The binding site on this Phasin domain-containing protein from Pseudomonadota posed a problem of mixed chemistry. Its largely helical surface interleaved glutamates, aspartates and lysines with nonpolar residues, so a binder had to cover hydrophobic patches without stranding the neighbouring charges. The binder was a 124-residue nanobody (VHH), numbered here sequentially along its chain rather than by an antibody scheme. None of the designs was made or assayed; all structures and binding effects were computed.

Target sequence: MTNSVDFQKPFEAMQTLMNIQVAAITKSVEQQKKTGEELAAFFKVEVEKAKELKSPEDLIKFNVDTNTALFELLKGQGEAFTAIATEARDAATSEFSKLSK

Starting nanobody: EVQVVESGGGLVQPGGSLRLSCAASGFTPDYRVVMMAWYRQAPGNQHERVAIISSSGSTSYRDSVKGRFTISRDNAKNTGYLQMNSLKSEDTAVYYCATALVDRGAGLVVDPYWGQGTQVTVSS

In the starting model, CDR1 and CDR3 lay along the target helix from Glu37 to Glu48, while CDR2 serines hydrogen-bonded to target Glu38 and Glu72. The framework added salt bridges to target Glu46, Asp65 and Glu72. Each mutant was built from, and compared with, the best design so far, called the incumbent.

## Mutant 1: Ser56→Lys

Ser56 in CDR2 hydrogen-bonded to target Glu38 through both its backbone and its hydroxyl. With lysine there, predicted affinity fell, and the starting design remained the incumbent. The mutant could not be placed reliably on the target, so no contacts explained why a positive charge near a glutamate did not help.

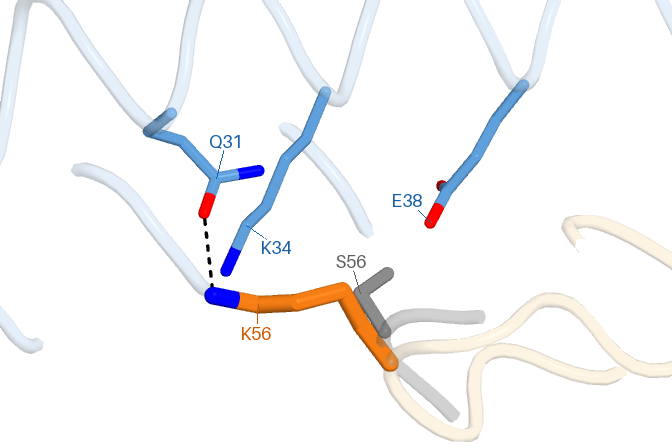
Ser56→Lys, with the old side chain in gray, the new one in orange, and target Gln31, Lys34 and Glu38 in blue. Only one of the repeated predictions is pictured each time, with dashes for its possible hydrogen bonds; the text counts only contacts that most of the models share.

## Mutant 2: Val34→Ala

Val34 in CDR1 rested against target Glu37, Glu38 and Ala41. The alanine mutant scored about level with the incumbent and was not kept. Alanine only grazed Glu38 and Ala41, but binder Ala98 now met target Val45, and binder Trp114 hydrogen-bonded to target Glu48. These gains may have offset the lost packing.

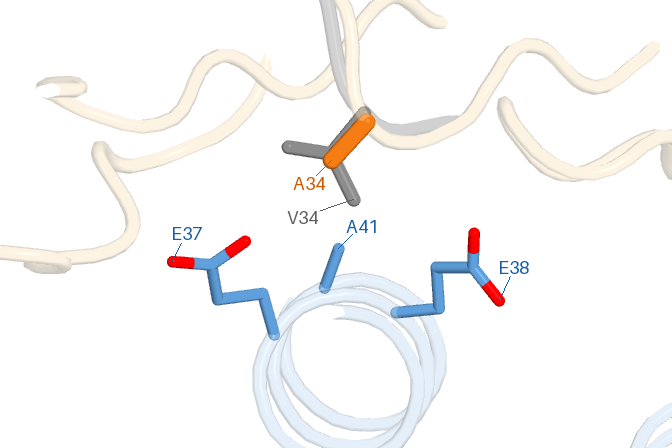
Val34→Ala beside target Glu37, Glu38 and Ala41.

## Mutant 3: Met35→Phe

Met35 in CDR1 lay against target Glu38, Ala41 and Phe42. Phenylalanine left predicted affinity essentially unchanged, and methionine stayed. The ring covered Ala41 and Phe42 and reached target Val45 instead of Glu38, apparently an even trade.

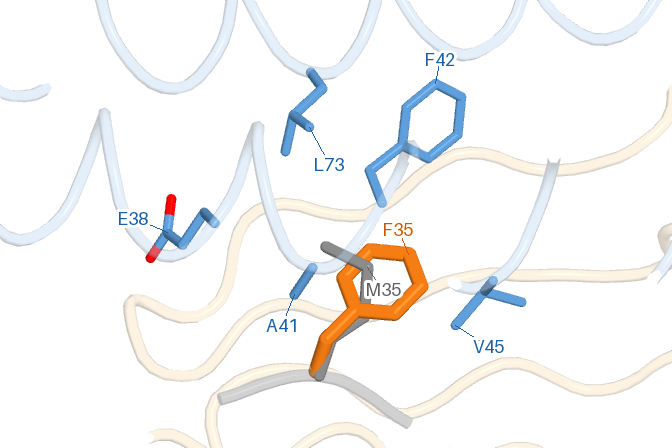
Met35→Phe with target Glu38, Ala41, Phe42 and Val45.

## Mutant 4: Ser58→Ile

Ser58 in CDR2 made only glancing contact with target Leu73, Gly76 and Gln77. The predicted effect of isoleucine was positive, and this mutant became the incumbent. Ile58 packed against those same residues. Glycine leaves a shallow hollow on a helix, and a branched hydrocarbon probably filled it while burying the nearby leucine.

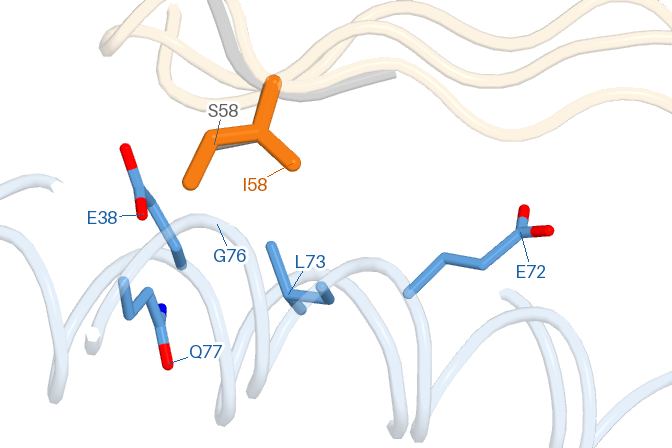
Ser58→Ile facing target Leu73, Gly76 and Gln77.

## Mutant 5: Ile58→Thr

Threonine replaced the new Ile58, which covered target Leu73, Gly76 and Gln77. The mutant was a poorer predicted binder and was dropped. Thr58 reached Leu73 and Gly76 but not Gln77, and binder His47 lost its hydrogen bond to the backbone of target Lys49. Though also branched, threonine was probably too short and polar for the patch.

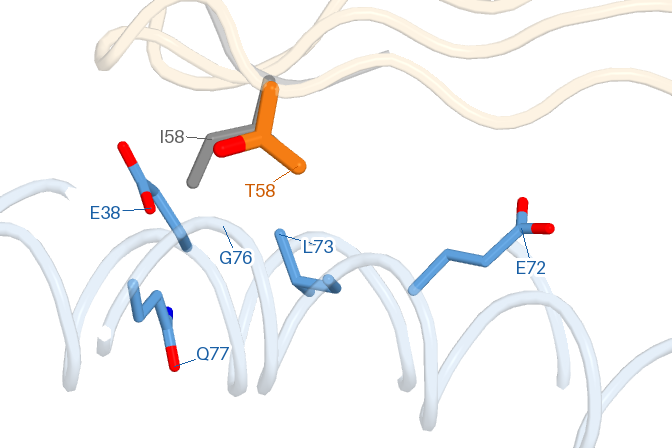
Ile58→Thr with target Leu73, Gly76 and Gln77.

## Mutant 6: Ile58→Glu

The same isoleucine, seated on target Leu73, Gly76 and Gln77, was changed to glutamate. This mutant scored far below the incumbent. No dependable pose emerged, but a carboxylate would plausibly be costly to bury on this patch, particularly with target Glu38 and Glu72 nearby.

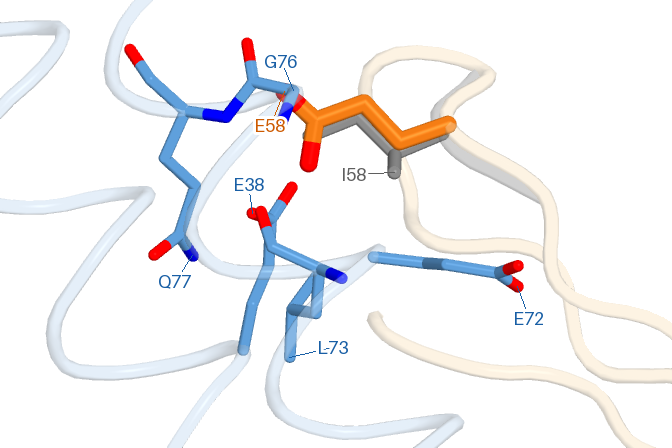
Ile58→Glu laid onto the earlier design's pose, with target Glu38, Glu72, Leu73, Gly76 and Gln77.

## Mutant 7: Ser60→Asp

Ser60 in CDR2 touched target Ala69 and Glu72 and hydrogen-bonded to the latter. Predicted affinity fell with aspartate, so serine was retained. Asp60 kept the packing but exchanged the hydrogen bond for a close approach of negative charges, and binder Lys66 lost its salt bridge to Glu72. Repulsion was the likely cause.

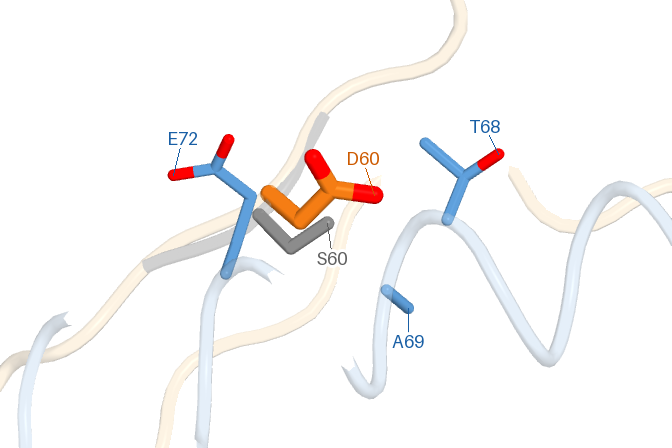
Ser60→Asp near target Thr68, Ala69 and Glu72.

## Mutant 8: Ser56→His

Histidine replaced binder Ser56, whose backbone and side chain both bonded to target Glu38. The predicted effect was negative, and the incumbent stood. His56 packed against Glu38 and hydrogen-bonded to it and to target Gln31, but the backbone bond was gone. The ring may have kept the loop from sitting closely around the carboxylate.

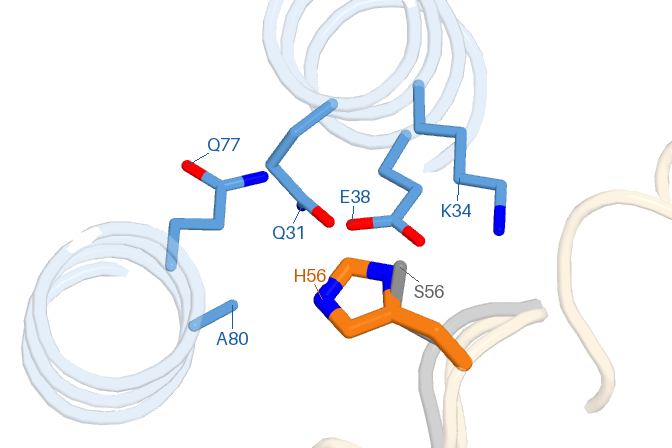
Ser56→His with target Gln31, Lys34 and Glu38.

## Mutant 9: Ser56→Tyr

Ser56, still hydrogen-bonded to target Glu38, was next changed to tyrosine. The mutant scored below the incumbent. Tyr56 leaned on target Lys34 and Glu38 without making the serine's hydrogen bonds, suggesting that added surface contact could not substitute for them.

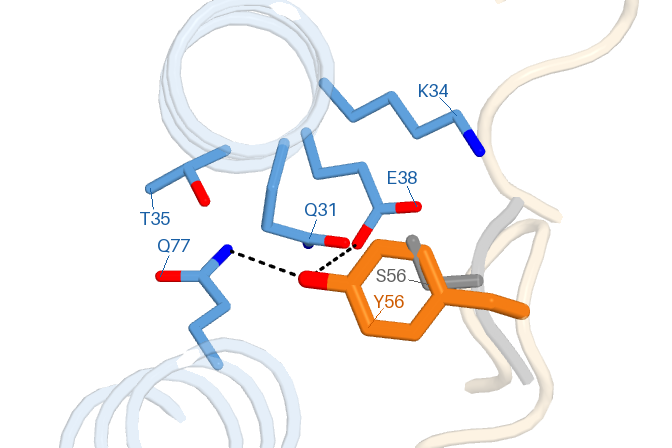
Ser56→Tyr beside target Gln31, Lys34, Thr35 and Glu38.

## Mutant 10: Val110→Ala

Val110 in CDR3 only brushed target Lys44. Predicted affinity rose with alanine, and the replacement was carried forward alongside Ile58. Ala110 was just as peripheral. Elsewhere, binder Ala98 gained contact with target Val45, while binder Val34 lost contact with target Ala41. The smaller residue may have let CDR3 settle differently, but the contacts gave no clear explanation.

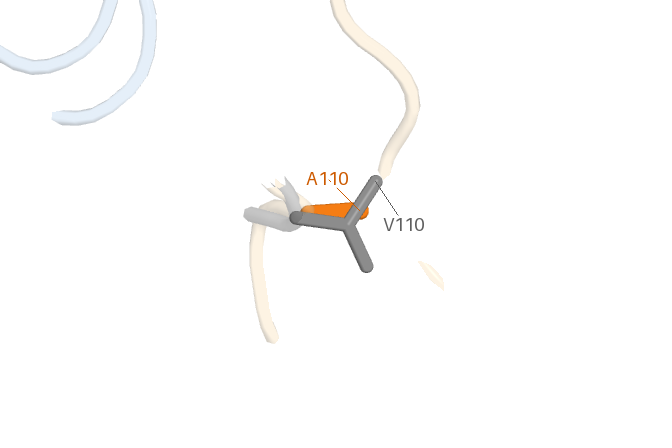
Val110→Ala, with no target residue close enough to be drawn.

## Mutant 11: Ser55→Thr

Ser55 in CDR2 held target Glu38 through backbone and side-chain hydrogen bonds. Threonine gave a much poorer predicted binder, which was discarded. Thr55 scarcely reached Glu38, and binder Ala98 and Val109 lost contact with target Val45 and Glu37, respectively. Threonine retains a hydroxyl, so its extra methyl group probably disturbed a tight bonding geometry.

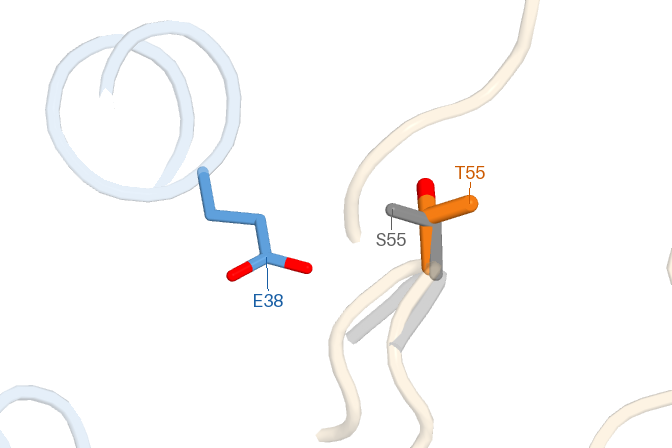
Ser55→Thr next to target Glu38.

## Mutant 12: Ile58→Ser

Binder Ile58, in contact with target Leu73, Gly76 and Gln77, was returned to serine. Predicted affinity fell, and isoleucine stayed. Ser58 touched Leu73 and Gly76 but missed Gln77. A new backbone hydrogen bond between binder Val109 and target Lys44 apparently did not make up for the smaller nonpolar surface.

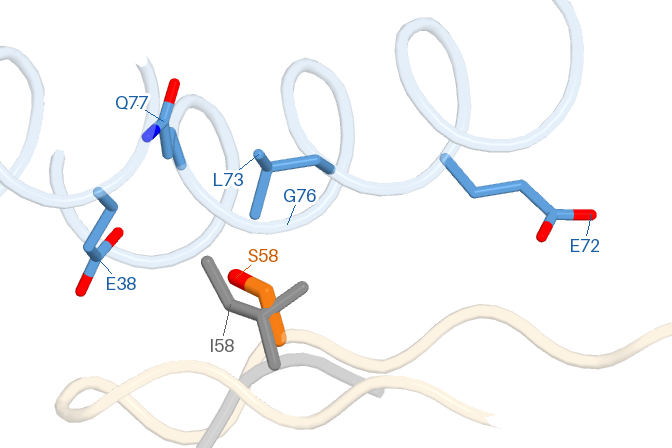
Ile58→Ser facing target Leu73, Gly76 and Gln77.

## Mutant 13: Ser60→Asp

Aspartate was tried in the Ala110 incumbent, where Ser60 still touched target Ala69 and hydrogen-bonded to target Glu72. The predicted effect was strongly negative, and serine was kept. The complex could not be modelled with confidence, although the charge repulsion seen in mutant 7 remained a plausible cause.

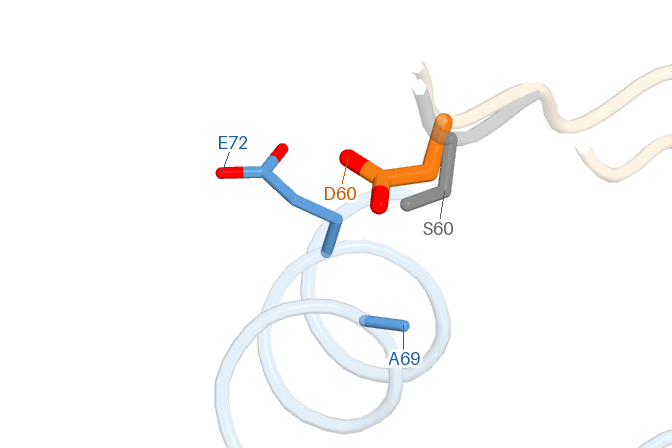
Ser60→Asp with target Ala69 and Glu72.

## Mutant 14: Val102→Ile

Val102 in CDR3 rested on target Glu37. With isoleucine, the design scored far below the incumbent. Ile102 still met Glu37, but other loop contacts shifted. Binder Leu108 gained target Ala40 and Ala41, and binder Ala110 made a backbone hydrogen bond to target Lys44. Meanwhile, binder Val109 left target Glu37 and Ala40, and binder Ala98 left target Val45. The added bulk seemingly pushed CDR3 into a less favorable arrangement.

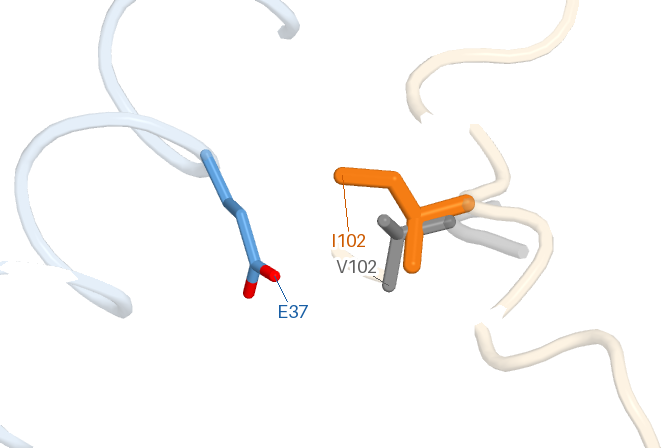
Val102→Ile beside target Glu37.

## Mutant 15: Ser56→Lys

Lysine was introduced into the current incumbent, whose Ser56 hydrogen-bonded to target Gln31 as well as Glu38. Predicted affinity fell sharply, and the replacement was not adopted. No trustworthy pose was obtained. Together with histidine and tyrosine, the result suggested that large side chains fitted this position poorly.

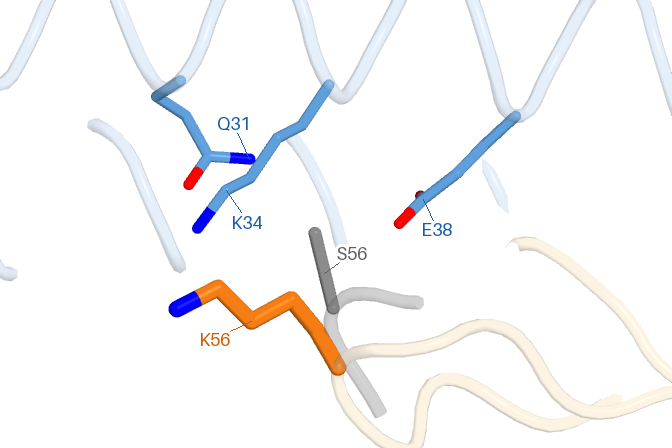
Ser56→Lys near target Gln31, Lys34 and Glu38.

## Mutant 16: Val34→His

Binder Val34, now lying against target Glu37 and Glu38, was replaced by histidine. The mutant was a far poorer predicted binder, so valine remained. Its placement was too uncertain to assign contacts. Since alanine had been tolerated, the position may have lacked room for a bulky polar ring.

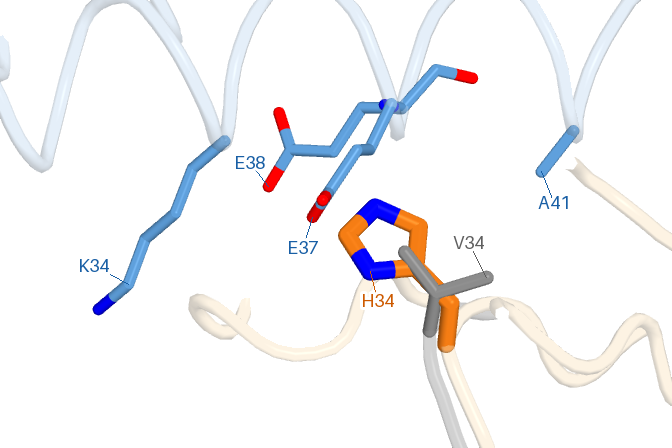
Val34→His with target Lys34, Glu37, Glu38 and Ala41.

## Mutant 17: Ile58→Tyr

Tyrosine took the place of binder Ile58 over target Leu73, Gly76 and Gln77. The predicted effect was negative, leaving the incumbent unchanged. Tyr58 hydrogen-bonded to the Gly76 backbone and lay against target Gly76 and Ala80, giving up Leu73 and Gln77. The long aromatic side chain probably overshot the patch that isoleucine fitted.

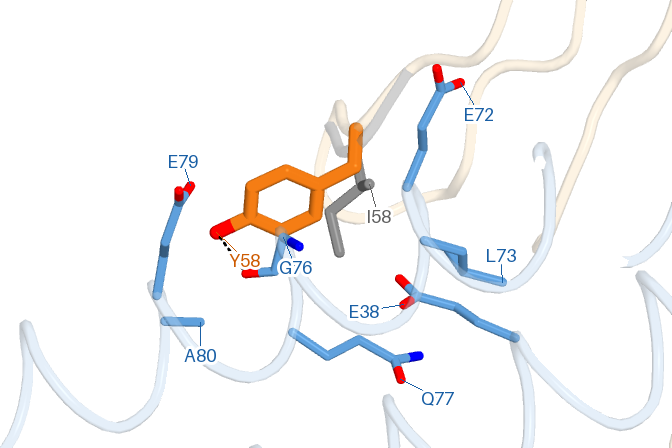
Ile58→Tyr with target Leu73, Gly76, Gln77 and Ala80.

## Mutant 18: Ser54→Leu

Ser54 in CDR2 touched target Glu38 and hydrogen-bonded to it. The leucine mutant scored above the incumbent and succeeded it. Leu54 gave up the hydrogen bond but spanned target Glu38 and Leu73. Elsewhere, binder Met35 gained target Val45, binder Pro112 lost target Lys44, and binder Asp63 approached the like charge of target Glu72. Further burial of Leu73 probably outweighed the costs, since binder Ser55 and Ser56 still supplied hydrogen bonds to Glu38.

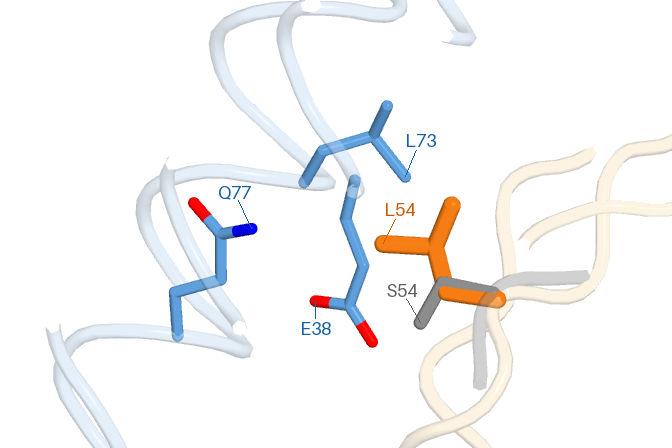
Ser54→Leu with target Glu38, Leu73 and Gln77.

## The final design and the target's preferences

The best design overall carried Ser54→Leu + Ser58→Ile + Val110→Ala. It was a far better predicted binder than the starting nanobody, and its interface was modelled with moderate confidence.

Final nanobody: EVQVVESGGGLVQPGGSLRLSCAASGFTPDYRVVMMAWYRQAPGNQHERVAIILSSGITSYRDSVKGRFTISRDNAKNTGYLQMNSLKSEDTAVYYCATALVDRGAGLVADPYWGQGTQVTVSS

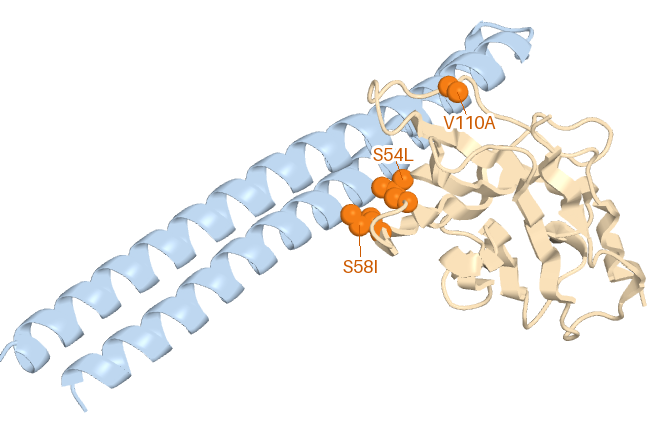
The whole final complex, with the target in pale blue, the binder in pale orange, and the side chains that differ from the start as orange spheres.

Much of the modelled interface rested on positions that were never varied, so their importance was inferred from contacts alone. Binder Arg32, Arg49, Arg62 and Lys66 paired with target Glu37, Glu46, Asp65 and Glu72, respectively, and binder Asp111 with target Lys44. Binder Tyr39, Ile52, Val109, Pro112 and Trp114 helped cover the nonpolar strip of target Ala41, Phe42 and Val45.

Among the varied positions, the predictions favored a CDR2 that combined hydrophobic packing with close hydrogen bonding: medium-sized aliphatic residues at 54 and 58 against target Leu73, serines at 55 and 56 around target Glu38, and a neutral donor at 60 for target Glu72. In CDR1, they accepted valine or alanine at 34 and methionine or phenylalanine at 35. In CDR3, they preferred the smaller option tried, valine at 102 and alanine at 110. They disfavored acidic residues at binder positions 58 and 60, short polar residues or tyrosine at 58, bulky side chains at 34 and 56, and even one added carbon at 55 or 102.